# Changing a nanobody against a Streptomyces DUF3515 protein

The target is a DUF3515 domain-containing protein from an unclassified Streptomyces.

Target sequence: MSALLALAACSPGDSQARVDPPSTPPADIAGFCAALHKELPETVAGLARTPTEPESGLTAAWGGSAIVLRCGIPKPPKMADPKQEGVHVNDVAWLLEKLPGGEFRFTTGMRKAYTEVRVDREHATDAGMLVGLSDVIAKTVPEGISSY

Starting nanobody, numbered sequentially rather than by an antibody scheme: QVQLQESGGGLVQPGGSLRLSCAASGFTVGDYLMSWVRQAPGEGREWVSYIKPGSDRTYYADSVKGRFTIARDNVKNTLYLLMDSLKSDDTAVYYCARVNEVTLRDFELRFKFVWGQGTQVTVSS

Predicted starting complex, target first:
């Protein structure tokens, strides 16, 4: 046994994902995000839900920090960039951005709240992981143009 | 070849009206999600309005709701933005955009945008 058992087991208590919540969104968007958060699945891409730090109704995570969700963000700088591409997964449009290190960021478009999902390299290869999230978003966040 | 050409911009006083046109070639406007996006000086692009294919369903940014109307004419193959009660904050270059979609599988379509060149709208006294 390595001395680097990291006594990491030192705290077998809750594992948390560090996720910075967005600034408090306008009230209508906060309402949509609350409804979305209530319906979030317990698993995404086979990964279990992880509590976020700080705790927030605007954030969620799965598999530690492998998949991180933030609801109620302001309009992403690249949302209307002419070169941007995206995917529809079921009835939800996701703007696609490749990040350093092979990670991806998916941000909903054409919805009254911007929901951002960041996915690490190991899980970013298949938009099928977004199916459950798309279904929740379609149910809870109306189509339209975000006020934020 | 798919092309979008905006026109109808100009200088107008606050409270005035304009009709922007987006002439489309290479496709039928009624078959695609079409949108208007604007960019004010020194700012990023802002979605103004869009219209879904095959339906009359339209969507507007809160900043223009009640003042702007998106419409299309499938005979002239043209998208319109009817702008009323214009304010100085509406000063921007207005772009027409079409969503290009490619089906990858049952639940997944890749999309990207085709943009026009833009038309300038200036609202000042």
């Amino acid at each position: 046994m390595s001395a680097l058992l990291a006594l990491a087991a030192c705290s077998p208590g809750d594992s948390q994902a560090r996720v910075d919540p967005p600034s408090t969104p306008p009230a209508d968007i906060a309402g949509f995000c609350a409804a979305l958060h209530k319906e979030l699945p317990e698993t995404v891409a086979g990964l279990a839900r992880t509590p976020t730090e700080p705790e927030s109704g605007l954030t969620a995570a799965w598999g530690g920090s492998a998949i991180v969700l933030r609801c109620g963000i302001p309009k992403p700088p690249k949302m209307a960039d002419p070169k941007q591409e995206g995917v529809h997964v079921n009835d939800v449009a996701w703007l696609l951005e490749k990040l350093p290190g092979g990670e991806f960021r998916f941000t909903t478009g054409m919805r009254k709240a911007y929901t951002e999902v960041r996915v690490d390299r190991e899980h970013a290869t298949d938009a099928g992981m977004l199916v459950g999230l798309s279904d929740v978003i379609a149910k809870t966040v109306p189509e339209g143009i975000s006020s934020y | 070849q798919v092309q979008l050409q905006e026109s109808g911009g100009g200088l107008v006083q606050p409270g005035g009206s304009l009709r922007l046109s987006c002439a489309a070639s290479g496709f039928t406007v009624g078959d695609y999600l079409m949108s208007w996006v604007r960019q004010a000086p020194g700012e990023g692009r802002e979605w103004v309005s869009y219209i879904k294919p095959g339906s009359d369903r339209t969507y507007y940014a809160d900043s223009v709701k009640g003042r702007f109307t998106i419409a299309r004419d499938n005979v002239k193959n043209t998208l319109y933005l009817l702008m009323d009660s214009l304010k100085s904050d509406d000063t921007a270059v207005y772009y027409c955009a079409r969503v290009n979609e490619v089906t990858l599988r049952d639940f997944e379509l890749r999309f990207k945008f085709v943009w026009g060149q833009g038309t300038q709208v200036t609202v000042s006294s």

All structures and binding outcomes here are computed predictions, not laboratory measurements.

## Arg105→Asp + Phe111→Val

What happens when the binder's CDR3 takes aspartate at 105 and valine at 111?

The variant is a far poorer predicted binder, so the starting design remains the running best. Binder Arg105 forms a salt bridge with target Asp126. Binder Phe111 makes a backbone hydrogen bond with target Gly86 and lies against the strand residues Gly86, Val87, His88 and Ala93. Valine probably covers too little of this patch, and aspartate may repel Asp126, but the variant cannot be placed reliably and neither change is isolated.

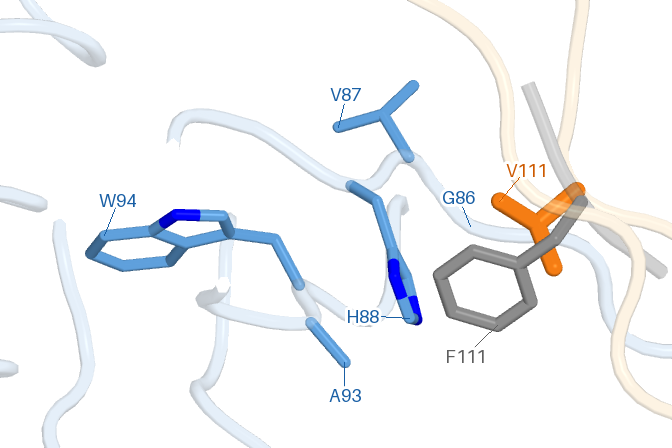
Phe111→Val, with the old side chain gray, the new one orange, and target Gly86, Val87, His88, Ala93 and Trp94 blue. Dashes in these pictures mark polar contacts in a single prediction; some don't hold up in repeat predictions, and the text doesn't count them.

## Lys52→Asp + Phe111→Tyr

How does aspartate at CDR2 position 52 fare alongside tyrosine at 111?

The pair is expected to hurt greatly and is dropped. Binder Lys52 forms a salt bridge with target Glu143, so aspartate could turn attraction into repulsion. Tyrosine keeps the ring at 111 and adds only a hydroxyl. Chemistry makes the charge reversal the likelier cause, though there is no dependable model of the complex to confirm it.

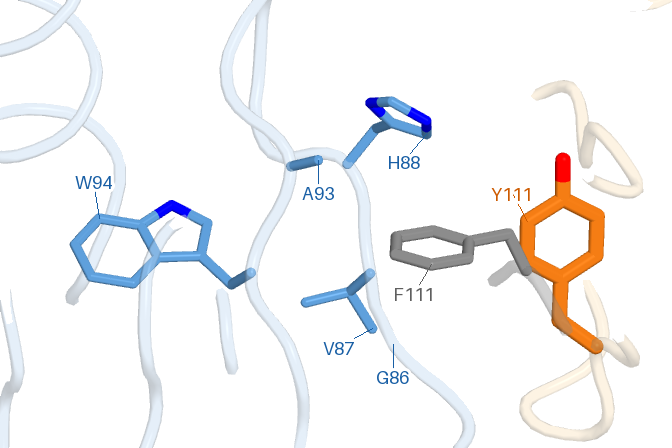
Phe111→Tyr overlaid on the earlier pose, beside target Gly86, Val87, His88 and Ala93.

## Leu33→Ile + Glu101→Phe

What follows from isoleucine at CDR1 position 33 and phenylalanine at CDR3 position 101?

This design is far less likely to bind, by the model, and is set aside. In the running best, Leu33 rests against target Met110 and Glu101 hydrogen-bonds to target His88. Phenylalanine cannot make that bond, and isoleucine branches closer to the backbone, which may alter the fit. Either could explain why no convincing complex emerges.

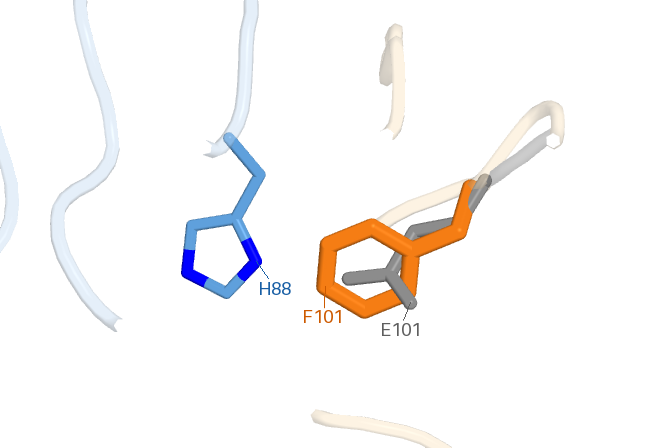
Glu101→Phe beside target His88.

## Tyr50→Leu + Phe111→Ser

What if two binder rings, at 50 and 111, become leucine and serine?

The variant is predicted to bind much more weakly, and neither change is kept. Tyr50 in CDR2 touches target Met110, Gly144 and Ile145 and hydrogen-bonds to the Gly144 backbone. Leucine lacks the hydroxyl for that bond, while serine offers the target's strands little surface. The binder's position becomes uncertain, plausibly because two patches suffer at once.

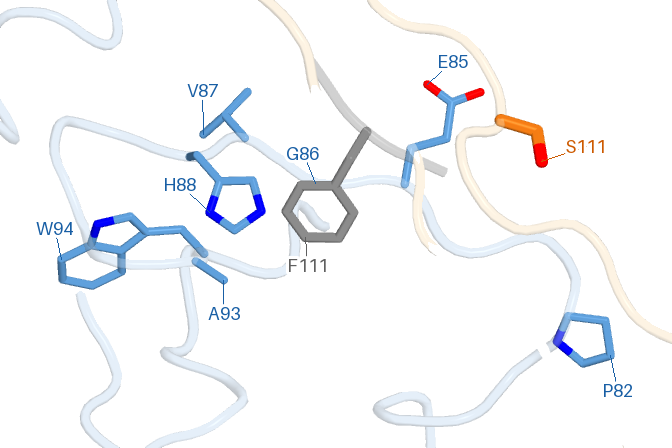
Phe111→Ser overlaid on the earlier pose, near target Gly86, Val87, His88 and Ala93.

## Glu108→Ile

What does isoleucine do in place of glutamate at CDR3 position 108?

It is expected to help, and this design becomes the running best. Binder Glu108 sits near target Asp126, putting two negative charges together. Isoleucine removes that pairing and settles against Ala127 in a target helix. Relief of repulsion and new nonpolar contact probably both contribute, even though binder Phe107 loses touch with target Gly128.

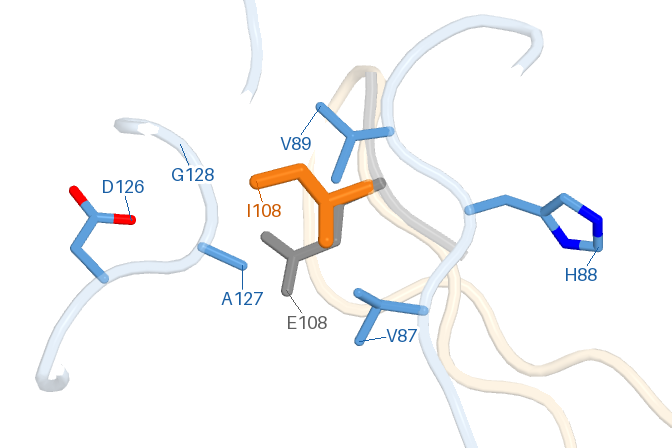
Glu108→Ile among target Val89, Asp126, Ala127 and Gly128.

## Phe107→Gly

How does the design respond when the neighboring Phe107 becomes glycine?

Predicted binding is about the same, and the running best keeps phenylalanine. The ring's contact with target Asn90 disappears, but the hydrogen bond between the two residues' backbones survives. This suggests that position 107 contributes mainly through its main chain.

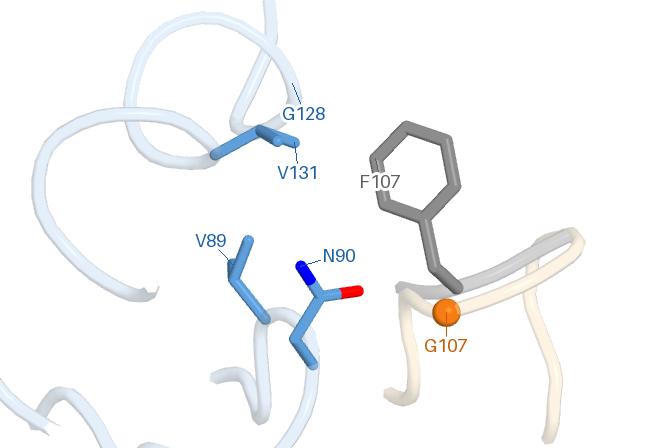
Phe107→Gly near target Val89, Asn90, Gly128 and Val131.

## Tyr50→Arg + Lys112→Arg

What is the effect of arginine at both binder positions 50 and 112?

The result is a much poorer predicted binder and is not carried forward. Binder Lys112 lies against target Glu85, and arginine at least preserves its charge. At 50, a flexible, charged chain replaces a ring that meets the target's nonpolar Met110 and Ile145. That looks more disruptive, but with no trustworthy pose the attribution is an inference.

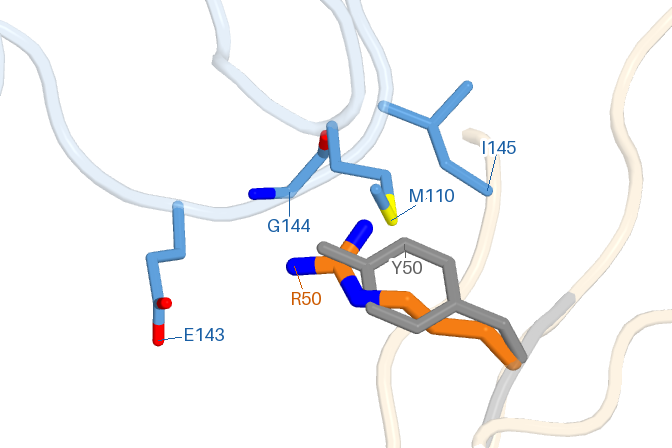
Tyr50→Arg overlaid on the earlier pose, with target Met110, Glu143, Gly144 and Ile145.

## Ile108→Asn + Arg110→Leu

What comes of asparagine at 108 and leucine at 110 in CDR3?

Together they are expected to hurt badly, so the running best stands. Binder Ile108 touches target Ala127, whereas asparagine finds no lasting partner. Leucine gives up binder Arg110's salt bridge with target Glu85 and only grazes Gly86 and Val87.

Binder Arg105 also loses its salt bridge, and binder Phe107 and Trp115 lose their hydrogen bonds to the backbones of target Asn90 and Pro82. Such scattered losses suggest that the whole loop sits differently.

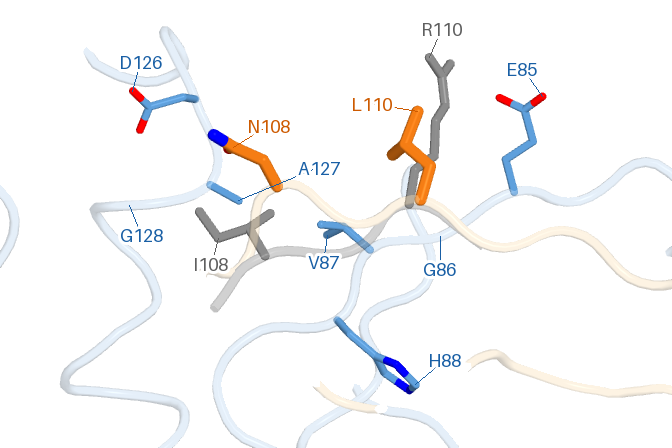
Ile108→Asn + Arg110→Leu, with target Glu85, Gly86, Val87 and Ala127.

## Phe111→Gly

What happens when glycine replaces binder Phe111 and nothing else changes?

By the model, the design is far less likely to bind, and phenylalanine stays. Glycine could in principle keep the backbone hydrogen bond to target Gly86, yet no reliable complex is found. The side chain therefore seems essential, whether by covering target Val87, His88 and Ala93 or by steadying the loop's backbone.

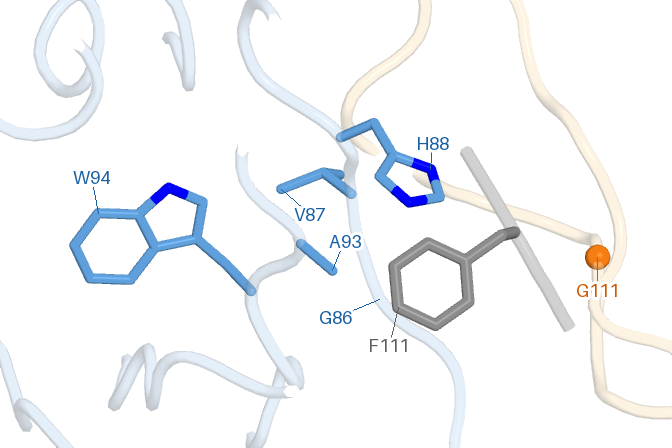
Phe111→Gly overlaid on the earlier pose, against target Gly86, Val87, His88 and Ala93.

## Tyr50→Asp

How does aspartate alone fare at binder position 50?

This variant is predicted to bind far more weakly and is discarded. The model finds no credible placement for it. Aspartate is short and charged, so it probably replaces neither tyrosine's packing against target Met110 and Ile145 nor its hydrogen bond to Gly144, and nearby Glu143 may repel it. This step isolates position 50 as sensitive in its own right.

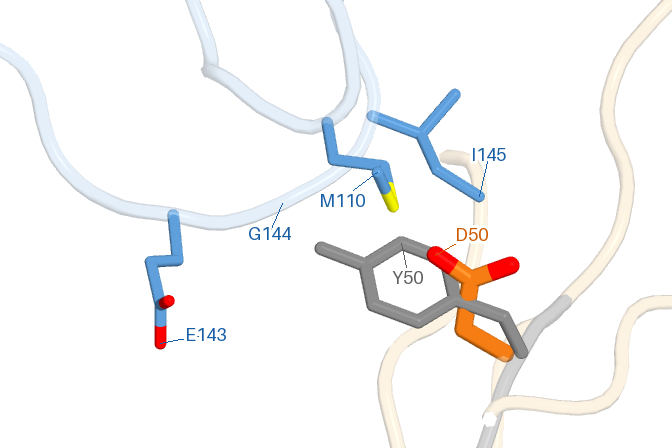
Tyr50→Asp overlaid on the earlier pose, beside target Met110, Glu143, Gly144 and Ile145.

## Arg110→His + Phe111→Tyr

What do histidine at 110 and tyrosine at 111 do for the binder?

They give a better predicted binder, which becomes the running best. Histidine trades the salt bridge with target Glu85 for a hydrogen bond and close packing with the same residue. Tyrosine keeps phenylalanine's contacts, adds target Glu85 and Trp94, and hydrogen-bonds to the backbone of target Leu95. Elsewhere, binder Phe113 gains contact with target Gln84, while binder Trp47 loses target Ala80.

The credit cannot be divided. Still, tyrosine is tolerated here, which points to Lys52→Asp as the trouble in the second step.

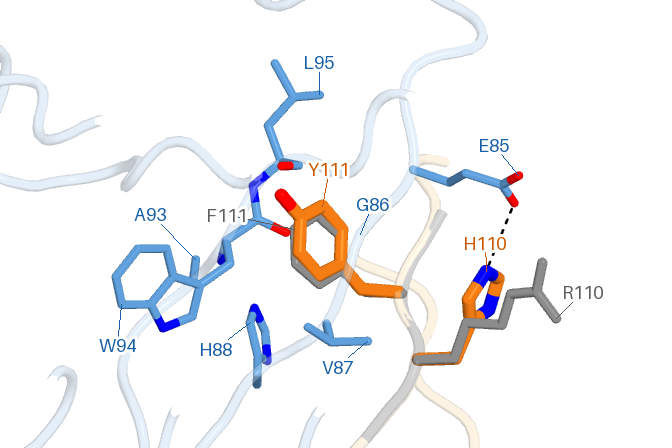
Arg110→His + Phe111→Tyr, with target Glu85, Gly86, His88, Trp94 and Leu95.

## Leu33→Met + Ile108→Asn

What if the binder takes methionine at 33 and asparagine at 108?

Binding is predicted to be much weaker, and both changes are dropped. Methionine touches target Met110 as leucine does. Binder Ile108 now meets target Val89 and Ala127, whereas asparagine meets Val87 and Val89. Binder Glu101 stops packing against target His88, and the binder's Arg105 salt bridge and Phe107 backbone bond vanish again. Both Asn108 variants share those last two losses, which implicates asparagine without isolating it.

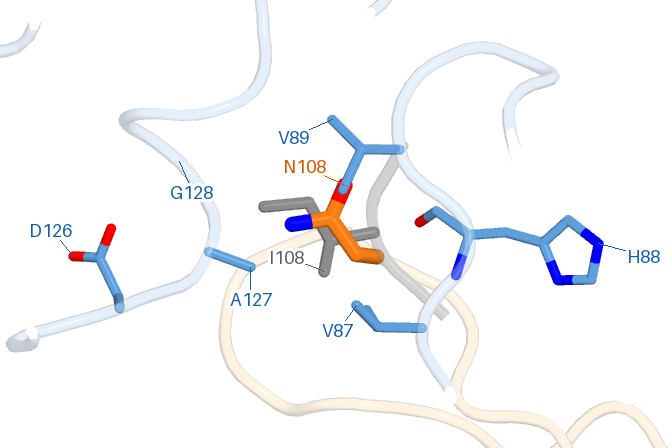
Ile108→Asn among target Val87, Val89, Asp126 and Ala127.

## Val99→Met + Leu109→Ser

How do methionine at 99 and serine at 109, both in CDR3, affect the design?

It is predicted to bind more tightly, and both changes join the running best. Binder Val99 only brushes target His88, while the longer methionine reaches both His88 and Met110. Serine gives up leucine's packing against His88 but keeps the backbone hydrogen bond to it.

Methionine's reach is a plausible source of the gain, though it is not tested alone. Meanwhile, binder Phe107 stops packing against target Asn90, and binder Tyr111 loses its contact with target Glu85 and its bond to Leu95, so these appear dispensable.

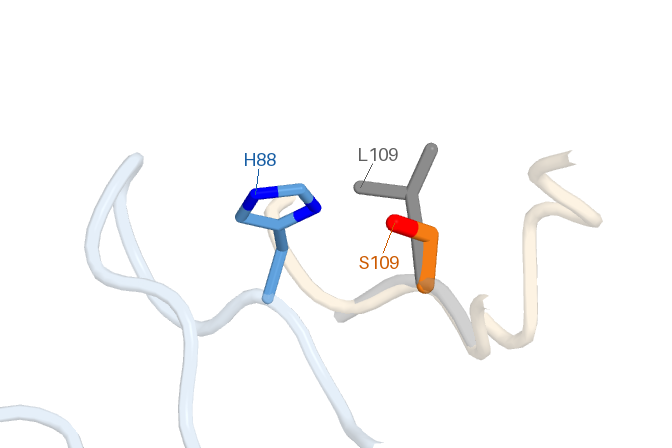
Leu109→Ser beside target His88.

## Tyr59→Asp + Tyr111→Gln

What results when the binder's tyrosines at 59 and 111 become aspartate and glutamine?

The model rates this variant far less likely to bind, leaving the running best as it is. Tyr59 in CDR2 hydrogen-bonds to target Glu143 and lies against it and Gly144, so aspartate would bring like charges together. Glutamine at 111 lacks the flat ring that covers the target's strands. No well-defined complex is predicted, and either change could be responsible.

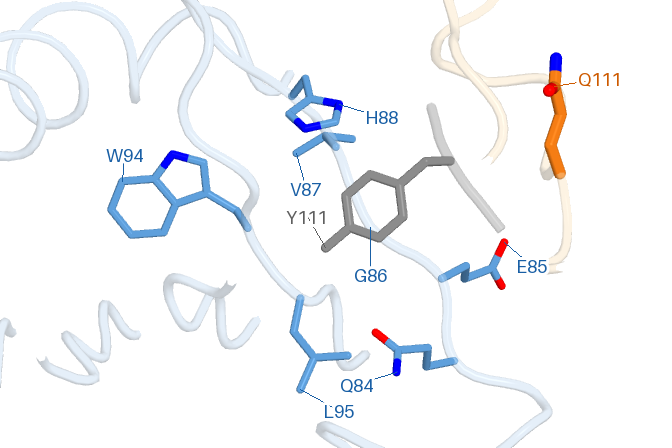
Tyr111→Gln overlaid on the earlier pose, near target Gly86, Val87, His88 and Trp94.

## Phe107→Tyr + Ser109→His

What is the effect of tyrosine at 107 with histidine at 109?

The variant is about as likely to bind, by the model, and is not adopted. Both binder positions keep their backbone bonds. Tyrosine adds contact with target Asn90 and Val131, and histidine with target His88. Binder Tyr111 regains target Glu85, while binder Arg45 loses target Ala80. The extra packing brings no clear benefit, consistent with 107 and 109 working chiefly through their backbones.

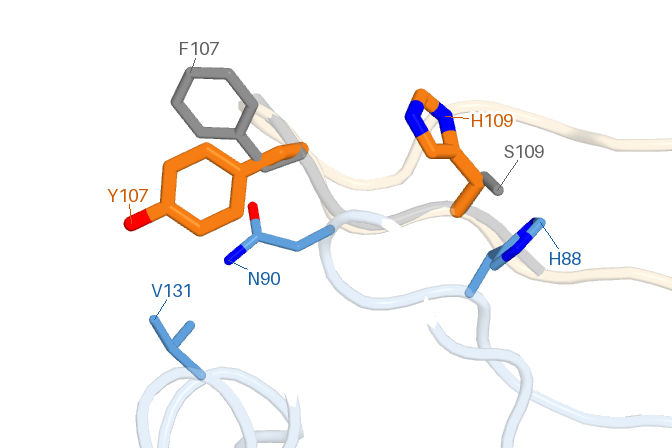
Phe107→Tyr + Ser109→His, with target His88, Asn90 and Val131.

## Arg105→Ser

What happens when serine replaces binder Arg105?

Predicted binding is essentially unchanged, and arginine stays. The salt bridge with target Asp126 goes, and serine makes no persistent contact in its place. The bridge seems to add little, perhaps because water competes for both charges. Its loss alone is therefore unlikely to explain the first step.

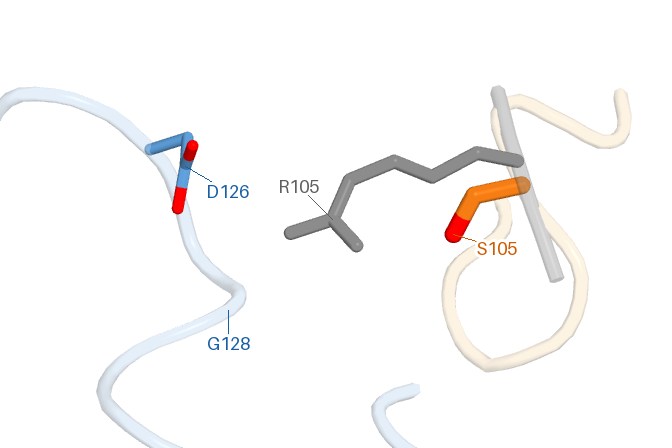
Arg105→Ser near target Asp126 and Gly128.

## Val99→Met + Glu108→Ile + Leu109→Ser + Arg110→His + Phe111→Tyr

The overall best carries these five CDR3 changes. It is a far better predicted binder than the starting design, with a confidently modelled interface.

Final sequence: QVQLQESGGGLVQPGGSLRLSCAASGFTVGDYLMSWVRQAPGEGREWVSYIKPGSDRTYYADSVKGRFTIARDNVKNTLYLLMDSLKSDDTAVYYCARMNEVTLRDFISHYKFVWGQGTQVTVSS

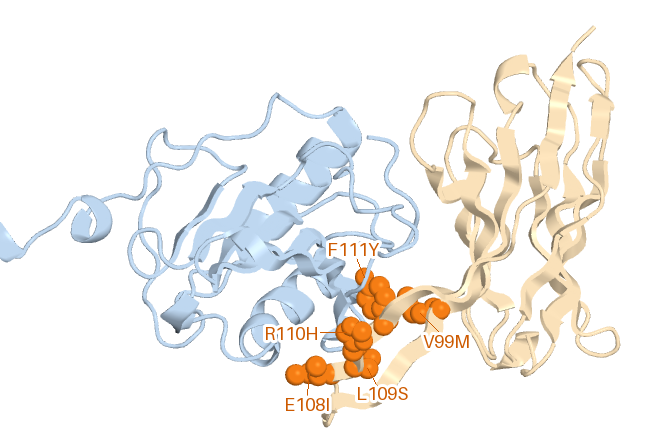
The whole final complex, with the target pale blue, the binder pale orange and the changed side chains as orange spheres.

The predictions favor a CDR3 whose backbone at 107, 109 and 111 pairs with target Asn90, His88 and Gly86. Side chains can vary at binder 107 and 109, and the salt bridge at 105 appears optional. Position 111 favors an aromatic ring, and 108 a nonpolar side chain such as isoleucine against target Val89 and Ala127. Methionine at 99 and a hydrogen-bonding partner for target Glu85 at 110 also look useful, though the evidence comes from paired changes.

In CDR2, the predictions favor Tyr50 against target Met110, Gly144 and Ile145, probably supported by binder Lys52 and Tyr59 at target Glu143. They argue against acidic side chains near target Glu143 or Asp126, asparagine at binder 108, and above all the removal of the ring at binder 50 or 111.